User: The target is a C1q domain-containing protein from the pearl oyster Pinctada imbricata, and the binder is a nanobody.
Target sequence: MTRNLKAPSPIYFSATLSSTFITTKSSDILVYNNVITNKGNGYNPSNGTFVCPRDGTYLIAYSVLNKRQNTLHAYLRINGSDKIKAVARGDHTFTSAERVSIHELRKGDQVNVIVSEQGSQVFGYSFSNFAATYIPG
Starting nanobody: EVQLQESGGGLVQAGGSLRLSCAASGSTSNVLFVGWYRQAPGKQREVVAVILSSGQPLYVDSVKGRFTISRDNAKNTVYLQMNSLKPEDTAVYYCNVVDFITRELGEWGKGTLVTVSS

In silico complex, binder last:
């Protein structure tokens, strides 16, 4: 007799930047403050951090839209370890970088997006986002 | 509504290869990704690879470099090429979709058994 008739409740979040974010230190956390959805309440828009609510595999995506002439380097940070690097080249136009990855996470794991360079400008108006979804199964 | 059917499993010696097929029928317009999963005896079902609607493949660490997920849009089929198979890859393999809107799975199929002998 199997009890696998009911899938676990979905966990997912999506957040964007409402206004341009300016980093104030090296390796600053990019705080995507504009929450679109937050099923499972794992994402904290006050500090830009997803705290994994349930063990599992998660599809995680982030994007940055660079509005500076200097190249911007971003990383997906998991429990303080920088993982999935994105590079948004600096020029006088807007340049974006996007990364999608899957990660096995445990409850309590912390995930955020960091930008290496102080003084970087990440364009808001919902062009830059951070999202994750639990992969059911 | 997408219906999926797995095939291609079998018995293979360690170090060998198999290609699994996941044939889809119905509409795929609302699919966030197609995933391959496996369930070994006494263990929970786990995702091993996904392919996004863009065609981008993603893998869990335990299969990266050994498994390749791909799609043939003309045949509406997603494949899992499994190389350098190990006894710990022995499992029933399933494919499934995740809905773009609800983030929920479709119905599970019967799966296809892969047995890797040492």
């Amino acid at each position: 007799m199997t009890r696998n008739l009911k899938a676990p409740s979905p966990i997912y979040f999506s957040a964007t930047l409402s206004s341009t974010f300016i980093t104030t230190k090296s390796s600053d956390i990019l705080v995507y403050n504009n929450v679109i959805t937050n099923k499972g309440n794992g994402y904290n828009p006050s500090n830009g951090t997803f705290v994994c609510p349930r063990d599992g595999t998660y599809l995680i995506a982030y994007s940055v839209l660079n509005k500076r002439q200097n190249t911007l380097h971003a990383y997906l940070r998991i429990n303080g370890s920088d993982k999935i690097k994105a590079v948004a080249r600096g020029d006088h136009t807007f340049t974006s970088a996007e990364r999608v990855s899957i990660h096995e996470l445990r409850k309590g794991d912390q995930v955020n997006v960091i930008v290496s360079e102080q003084g970087s400008q990440v364009f808001g108006y919902s062009f830059s986002n951070f999202a994750a979804t639990y992969i059911p199964g | 509504e997408v219906q999926l059917q797995e095939s291609g499993g079998g018995l293979v010696q360690a170090g060998g290869s198999l290609r699994l097929s996941c044939a889809a029928s119905g509409s795929t317009s609302n699919v966030l990704f197609v995933g391959w999963y496996r369930q070994a005896p006494g263990k929970q079902r786990e995702v091993v690879a996904v392919i996004l609607s863009s065609g981008q493949p993603l893998y869990v660490d335990s299969v990266k470099g050994r498994f390749t997920i791909s799609r043939d849009n003309a045949k509406n089929t997603v494949y899992l090429q499994m190389n350098s198979l190990k006894p710990e890859d022995t499992a029933v393999y399933y494919c499934n979709v995740v809905d773009f809107i609800t983030r929920e799975l479709g119905e599970w199929g019967k799966g296809t058994l892969v047995t890797v002998s040492s």
How does the starting design sit on the target?

Advisor: Residue numbers simply count along each chain. The effects discussed here, structures and outcomes alike, come from computer prediction, not measurement, and real binding may differ. In the model, the nanobody covers a largely greasy patch made of strands and of the chain's last few residues. From CDR1, Phe33 packs against the target's Leu59 and Ile135. From CDR2, Leu58 covers the target's Leu59, Val100, Ser101 and Ile102. In CDR3, Val98 and Leu105 rest on the target's Pro136, and Arg103 lies against its Tyr12. The framework helps too: Val47 packs on the target's Thr57 and Ile135, Trp108 on its Gly137, and Tyr37 both packs on Gly137 and hydrogen-bonds to the backbone of Pro136. One awkward spot is the binder's Glu46, which sits near the target's Glu104, like charge facing like.

User: Start with E104D, in CDR3. The binder's Glu104 only grazes the target's Pro10. State how this substitution alters the interaction between the binder and the target.

Advisor: The interaction is predicted to be diminished, so the starting design remains the running best. Asp104 has no steady contact with the target. It keeps the negative charge but is shorter, so it probably loses what little reach Glu had.

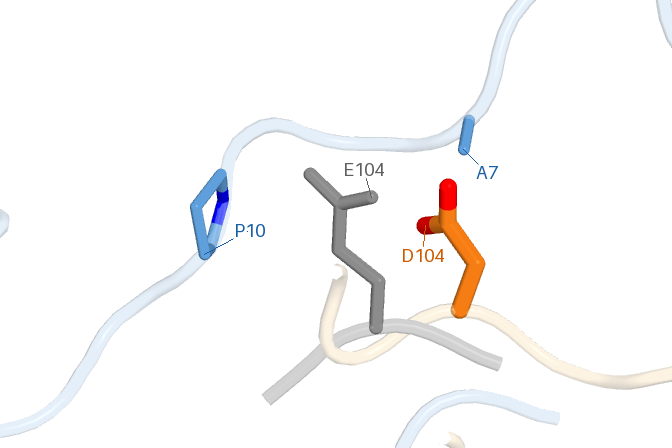
Close-up of E104D, with the old side chain in gray, the new one in orange and the target's Ala7 and Pro10 in blue. Here and below, any dashes link polar atoms that lie close in one sampled model; the text counts only contacts that most of the models share.

User: Next is L105Y, also in CDR3, where Leu105 packs on the target's Pro136. Would you expect it to destabilise the complex?

Advisor: Yes, the complex is predicted to be strongly destabilised, and the mutation is dropped. The model no longer places Tyr105 with any confidence, so there are no new contacts to read. A likely reason is size: a large aromatic ring may not fit where Leu sat against Pro136.

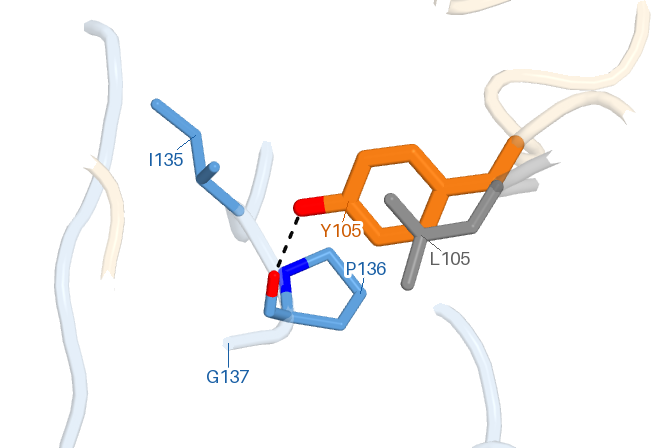
Close-up of L105Y beside the target's Ile135, Pro136 and Gly137.

User: Take the same Leu105, on the target's Pro136, and make it proline: L105P. If this variant were made, would it lose grip on the target?

Advisor: No, its grip is predicted to tighten, and L105P becomes part of the running best. Pro105 still packs on the target's Pro136. Elsewhere, the binder's Arg45 now packs on Gly137, and Glu46 is no longer close to the target's Glu104. The smaller side chain probably suits this spot, keeping the greasy contact with less bulk.

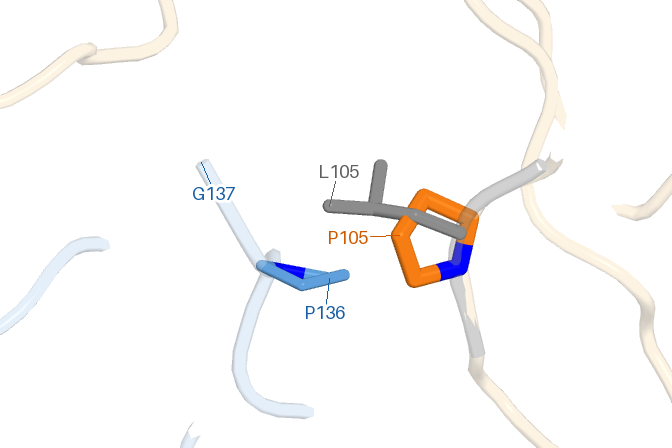
Close-up of L105P beside the target's Pro136 and Gly137.

User: Now F100R, on top of L105P. Phe100 is in CDR3 but has no steady contact with the target. Is this binder improved by swapping it for arginine?

Advisor: It appears so: the design is predicted to bind better, and F100R is carried forward with L105P. Yet Arg100 has no steady target contact either. The mutation trades a greasy aromatic side chain for a charged one, but the contacts do not explain the gain.

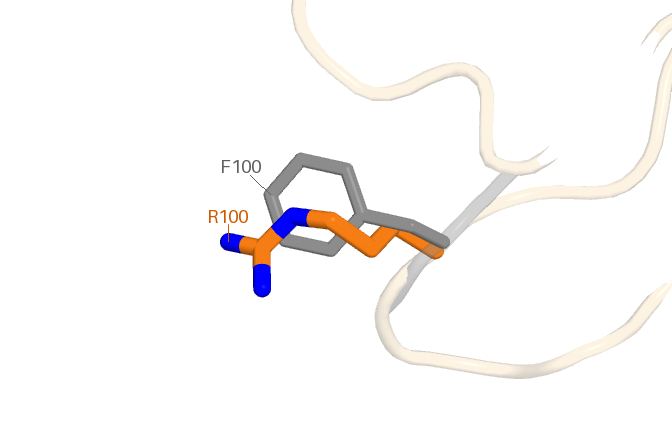
Close-up of F100R, where no target residue is close enough to be drawn.

User: Try a pair on that running best: E104D + P105Y. Glu104 just brushes the target's Pro10, and Pro105 packs on its Pro136. Would the pair likely compromise the binder's hold on the target?

Advisor: Yes, the hold is predicted to be badly compromised, and neither mutation is kept. The model cannot settle on a placement for Asp104 or Tyr105. The bulk of tyrosine at 105 is a plausible cause, but the two changes arrive together, so this design cannot divide the blame.

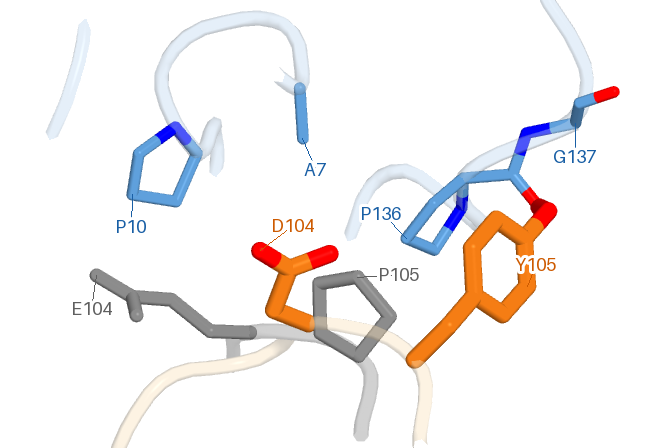
Close-up of P105Y and E104D beside the target's Ala7, Pro10, Pro136 and Gly137.

User: Another pair: F33N + L58F. Phe33, in CDR1, packs on the target's Leu59 and Ile135; Leu58, in CDR2, packs on its Val100, Ser101 and Ile102. Is this a favourable change for binding the target?

Advisor: No, it is predicted to be very unfavourable, and the running best stands. Neither Asn33 nor Phe58 is placed reliably. Asparagine puts a polar group where Phe33 met greasy residues, while phenylalanine brings a bulkier ring to 58. Either could do harm, and the pair does not show which does.

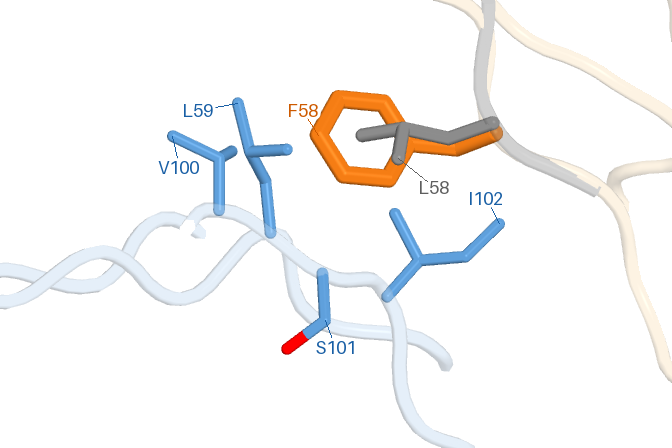
Close-up of L58F, laid onto the earlier design's pose, beside the target's Leu59, Val100, Ser101 and Ile102.

User: Consider R103F. Arg103, in CDR3, packs on the target's Tyr12. State how the substitution alters the interaction between the binder and the target.

Advisor: The interaction is predicted to be diminished, so Arg103 stays. The loss comes despite plenty of new contact: Phe103 packs on the target's Ala61, Ala131, Ala132 and Thr133, and its backbone hydrogen-bonds to Thr133. But the whole pose shifts. Tyr37 loses its contacts with Pro136 and Gly137, and Arg45 leaves Gly137. The bulky ring probably finds its own greasy surroundings at the expense of the rest of the interface.

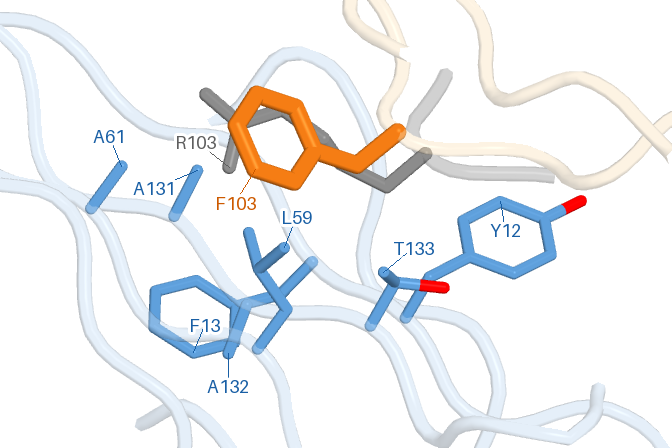
Close-up of R103F, with the old binder laid onto the new pose, beside target residues including Tyr12, Ala61, Ala132 and Thr133.

User: Now Q56E + P105L. Gln56, in CDR2, scarcely meets the target's Val100, while Pro105 packs on its Pro136. Would you expect the pair to destabilise the complex?

Advisor: Yes, the complex is predicted to be strongly destabilised, and both mutations are left out. Glu56 touches Val100 as lightly as Gln did, and Leu105 still packs on Pro136. What disappears is Arg45's packing on the target's Gly137. The added negative charge and the larger residue at 105 are both candidates, with no way to separate them here.

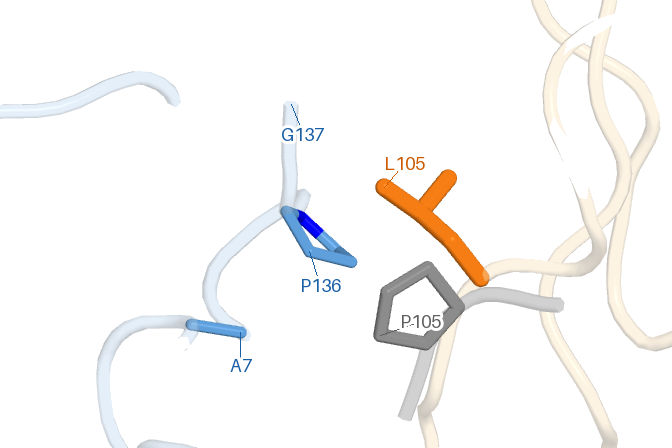
Close-up of P105L beside the target's Ala7, Pro136 and Gly137.

User: What about E104Y + P105A? Glu104 has only its faint contact with the target's Pro10, and Pro105 its packing on Pro136. If this variant were made, would it lose grip on the target?

Advisor: No, its grip is predicted to stay about the same, so the running best does not change. Tyr104 packs on the target's Ala7 and Pro10, and Arg103 also reaches Pro10. Ala105 still packs on Pro136, and its backbone hydrogen-bonds to the target's Arg3. The larger tyrosine offers more surface for contact, yet the added contacts bring no predicted gain for the pair.

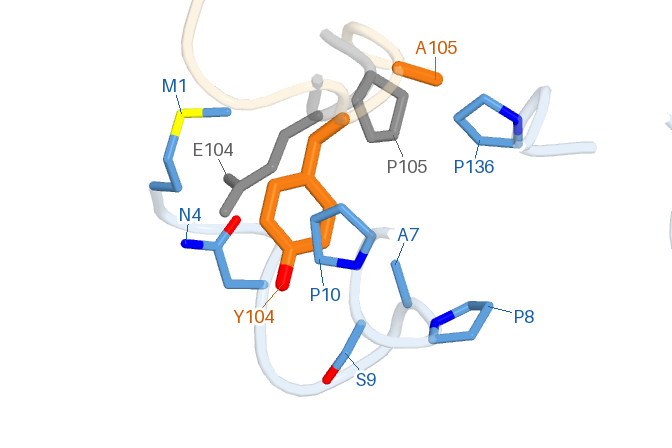
Close-up of E104Y and P105A beside target residues including Ala7, Pro10 and Pro136.

User: Try V98I. Val98, in CDR3, packs on the target's Pro136. Is this binder improved by the mutation?

Advisor: It appears not; predicted binding hardly changes, and Val98 stays. Ile98 packs on Pro136 just as valine did, though Tyr37 loses its hydrogen bond to that residue's backbone. Valine and isoleucine are both greasy and close in size, which probably explains the similar result.

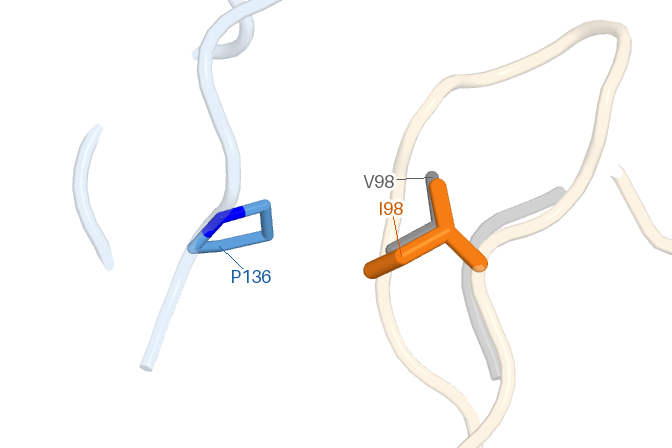
Close-up of V98I beside the target's Pro136.

User: And V50I? Val50, in CDR2, lightly touches the target's Ile102 and Ile135. Would the mutation likely compromise the hold of the binder on the target?

Advisor: Unlikely; the hold is predicted to stay about the same, and the running best keeps Val50. Ile50 does pack more fully, on the target's Leu59, Ile102 and Ile135. This is another swap of like for like, and the extra greasy contact is probably too modest to matter.

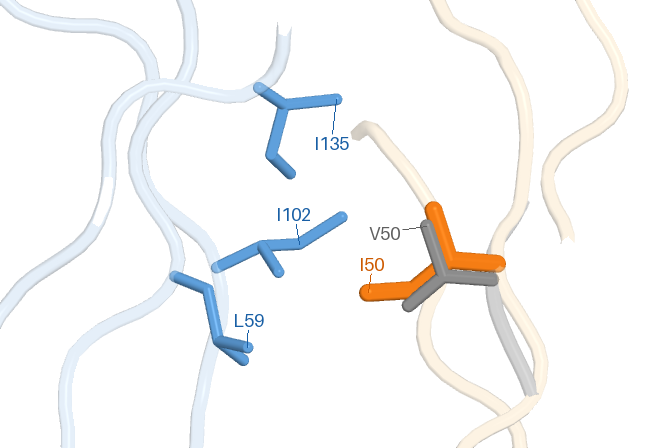
Close-up of V50I beside the target's Leu59, Ile102 and Ile135.

User: Next, T102Y. Thr102, in CDR3, makes only slight contact with the target's Pro10 and Tyr12. Could you say whether this is a favourable change for binding the target?

Advisor: No, it is predicted to be strongly unfavourable, and Thr102 is retained. Tyr102 makes the same slight contacts with Pro10 and Tyr12, so the contacts do not account for so large a drop. Tyrosine is much bigger than threonine, but whether its size is the cause remains open.

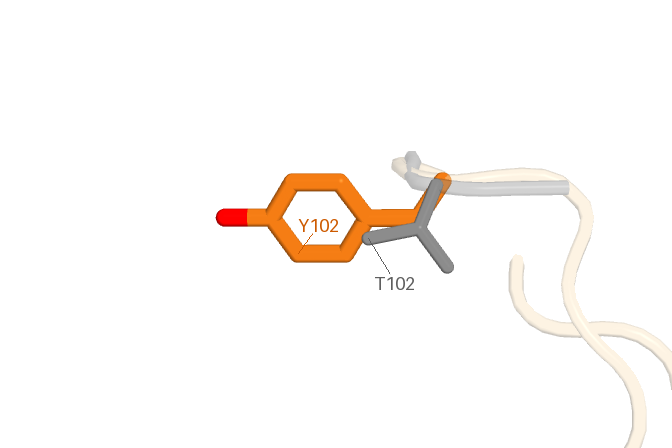
Close-up of T102Y, where no target residue is close enough to be drawn.

User: Take P105L by itself, without the change at 56. Pro105 packs on the target's Pro136. State how the substitution alters the interaction between the binder and the target.

Advisor: The interaction is predicted to be greatly diminished, so proline stays. Leu105 packs on Pro136 too, and Leu58 gains contact with the target's Leu59. Against that, Arg45 loses Gly137 and Leu52 loses Leu59. Leucine is probably too bulky here. The mutation is harmful without any help from Q56E, whose own effect remains unknown.

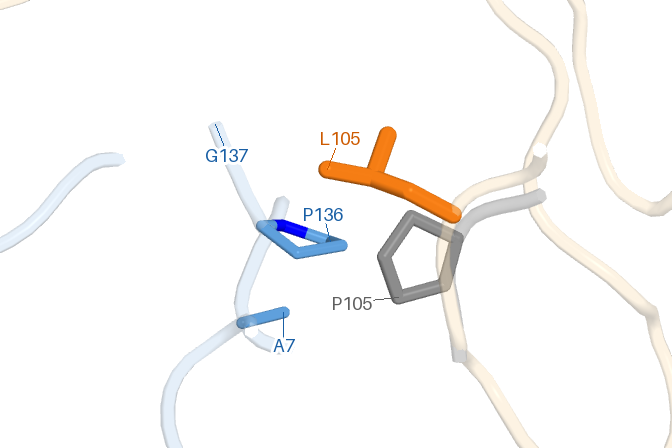
Close-up of P105L as a single mutation, beside the target's Ala7, Pro136 and Gly137.

User: Now F33Q, also alone. Phe33 packs on the target's Leu59 and Ile135. Would you expect it to destabilise the complex?

Advisor: Yes, the complex is predicted to be strongly destabilised, and Phe33 is kept. The model finds no dependable position for Gln33. The likely reason is polarity: glutamine is a poor substitute for a greasy aromatic ring against leucine and isoleucine.

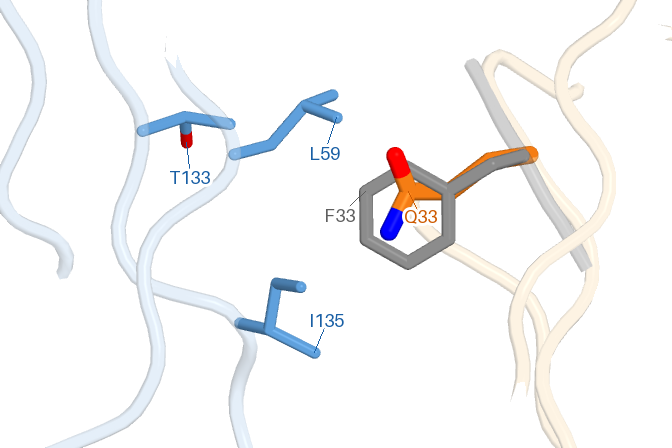
Close-up of F33Q, laid onto the earlier design's pose, beside the target's Leu59, Thr133 and Ile135.

User: Consider V98F + P105N. Val98 and Pro105 both pack on the target's Pro136. If this variant were made, would it lose grip on the target?

Advisor: No, its grip is predicted to tighten, and both mutations join F100R in the running best, with Asn replacing Pro at 105. Phe98 packs on the target's Thr133 as well as Pro136, and the side chain of Asn105 hydrogen-bonds to the backbone of Pro136. Val60 also packs on the target's Glu104, while Tyr37 gives up its hydrogen bond to Pro136. A broader greasy surface at 98 and a polar partner at 105 may both help, but the credit belongs to the pair.

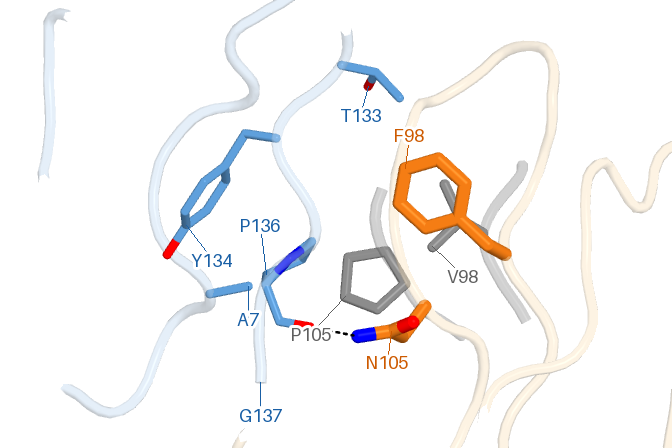
Close-up of V98F and P105N beside target residues including Thr133, Pro136 and Gly137.

User: From there, N105I. The side chain of Asn105 hydrogen-bonds to the backbone of the target's Pro136. Is this binder improved by the mutation?

Advisor: It appears not; binding is predicted to worsen, and Asn105 stays. Ile105 packs on Pro136, but its side chain cannot form a hydrogen bond. Arg103 also loses its hydrogen bond to the target's Thr133. Greasy packing probably does not make up for the lost polar contacts.

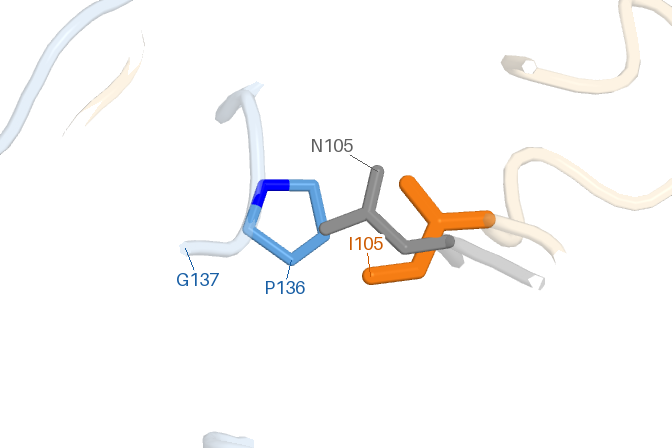
Close-up of N105I beside the target's Pro136 and Gly137.

User: Another pair: L58P + N105F. Leu58 packs on the target's Val100, Ser101 and Ile102, and Asn105 hydrogen-bonds to the backbone of Pro136. Would the pair likely compromise the hold of the binder on the target?

Advisor: Yes, the predicted hold is severely compromised, and the running best is unchanged. Neither Pro58 nor Phe105 gets a reliable placement. Proline offers less greasy surface than leucine at 58, and phenylalanine brings bulk without a polar group to 105. Both are plausible causes, but the design does not tell them apart.

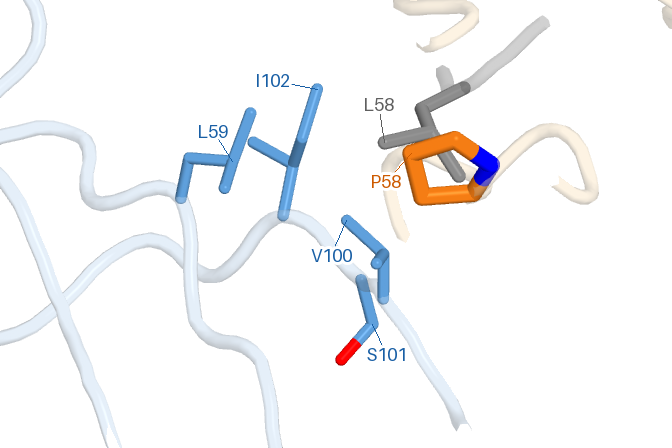
Close-up of L58P beside the target's Leu59, Val100, Ser101 and Ile102.

User: Finally, R103M. In the running best, Arg103 packs on the target's Tyr12 and hydrogen-bonds to its Thr133. Is this a favourable change for binding the target?

Advisor: Neutral, by prediction: neither favourable nor harmful, so Arg103 is kept. Met103 packs on both Tyr12 and Thr133. Gln56 gains a hydrogen bond to the backbone of the target's Val100, while Asp61 replaces Glu46 as the acidic residue near the target's Glu104. Methionine is also long and flexible, so its packing probably offsets the lost charge and hydrogen bond.

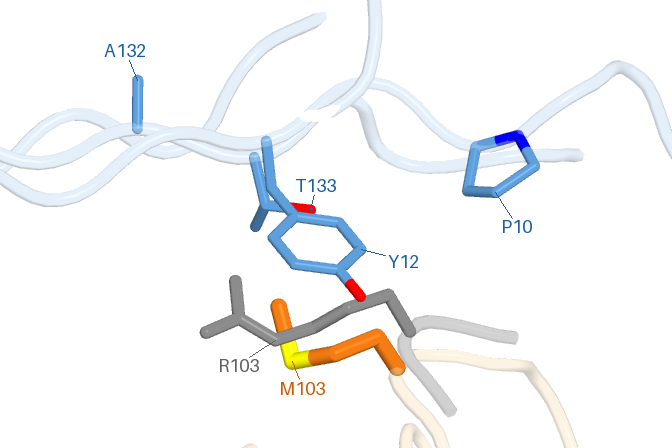
Close-up of R103M beside the target's Pro10, Tyr12, Ala132 and Thr133.

User: Which design stands at the end, and what does this target want from a binder?

Advisor: The overall best is the starting nanobody with V98F + F100R + L105N, predicted to bind far better than the start.
Final sequence: EVQLQESGGGLVQAGGSLRLSCAASGSTSNVLFVGWYRQAPGKQREVVAVILSSGQPLYVDSVKGRFTISRDNAKNTVYLQMNSLKPEDTAVYYCNVFDRITRENGEWGKGTLVTVSS

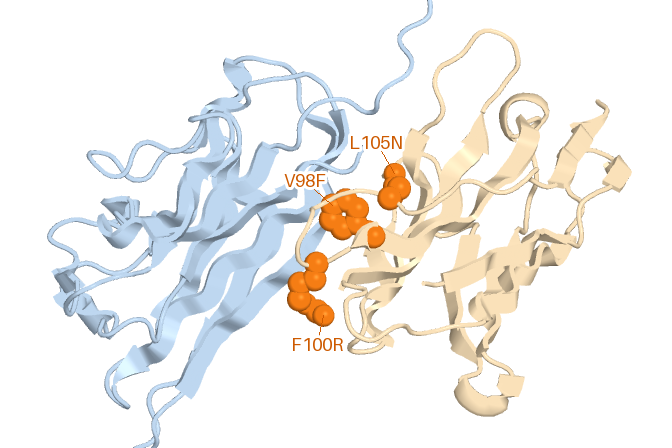
The whole final complex, with the target in pale blue, the binder in pale orange and the side chains that differ from the start as orange spheres.

Advisor: The predictions favor a greasy core with selective polar contacts at its edge. At 33, they favor an aromatic side chain against the target's Leu59 and Ile135; glutamine alone is very harmful, and asparagine fails in a pair. Leu58 covers Val100, Ser101 and Ile102 and looks worth keeping, though its replacements are only tried alongside other changes.

Position 105, facing Pro136, is the most telling. It favors compact proline or, alongside Phe98, asparagine with its hydrogen bond. Leucine and isoleucine do worse despite packing on the same residue, and tyrosine is very harmful. Contact alone is therefore a poor guide. At 98, greasy side chains suit Pro136: valine and isoleucine are about equal, and phenylalanine is part of a successful pair.

At 103, a long, flexible side chain works, charged or not, whereas phenylalanine shifts the pose. Thr102 is best left alone, since tyrosine there is costly for reasons the contacts do not show. Arginine at 100 helps, equally unexplained. Shortening Glu104 to aspartate hurts, and Val50 gains nothing from becoming isoleucine. One weakness remains: the binder's Glu46 still sits near the target's Glu104. Avoiding like charges there is sensible chemistry, but no design tests a change at 46.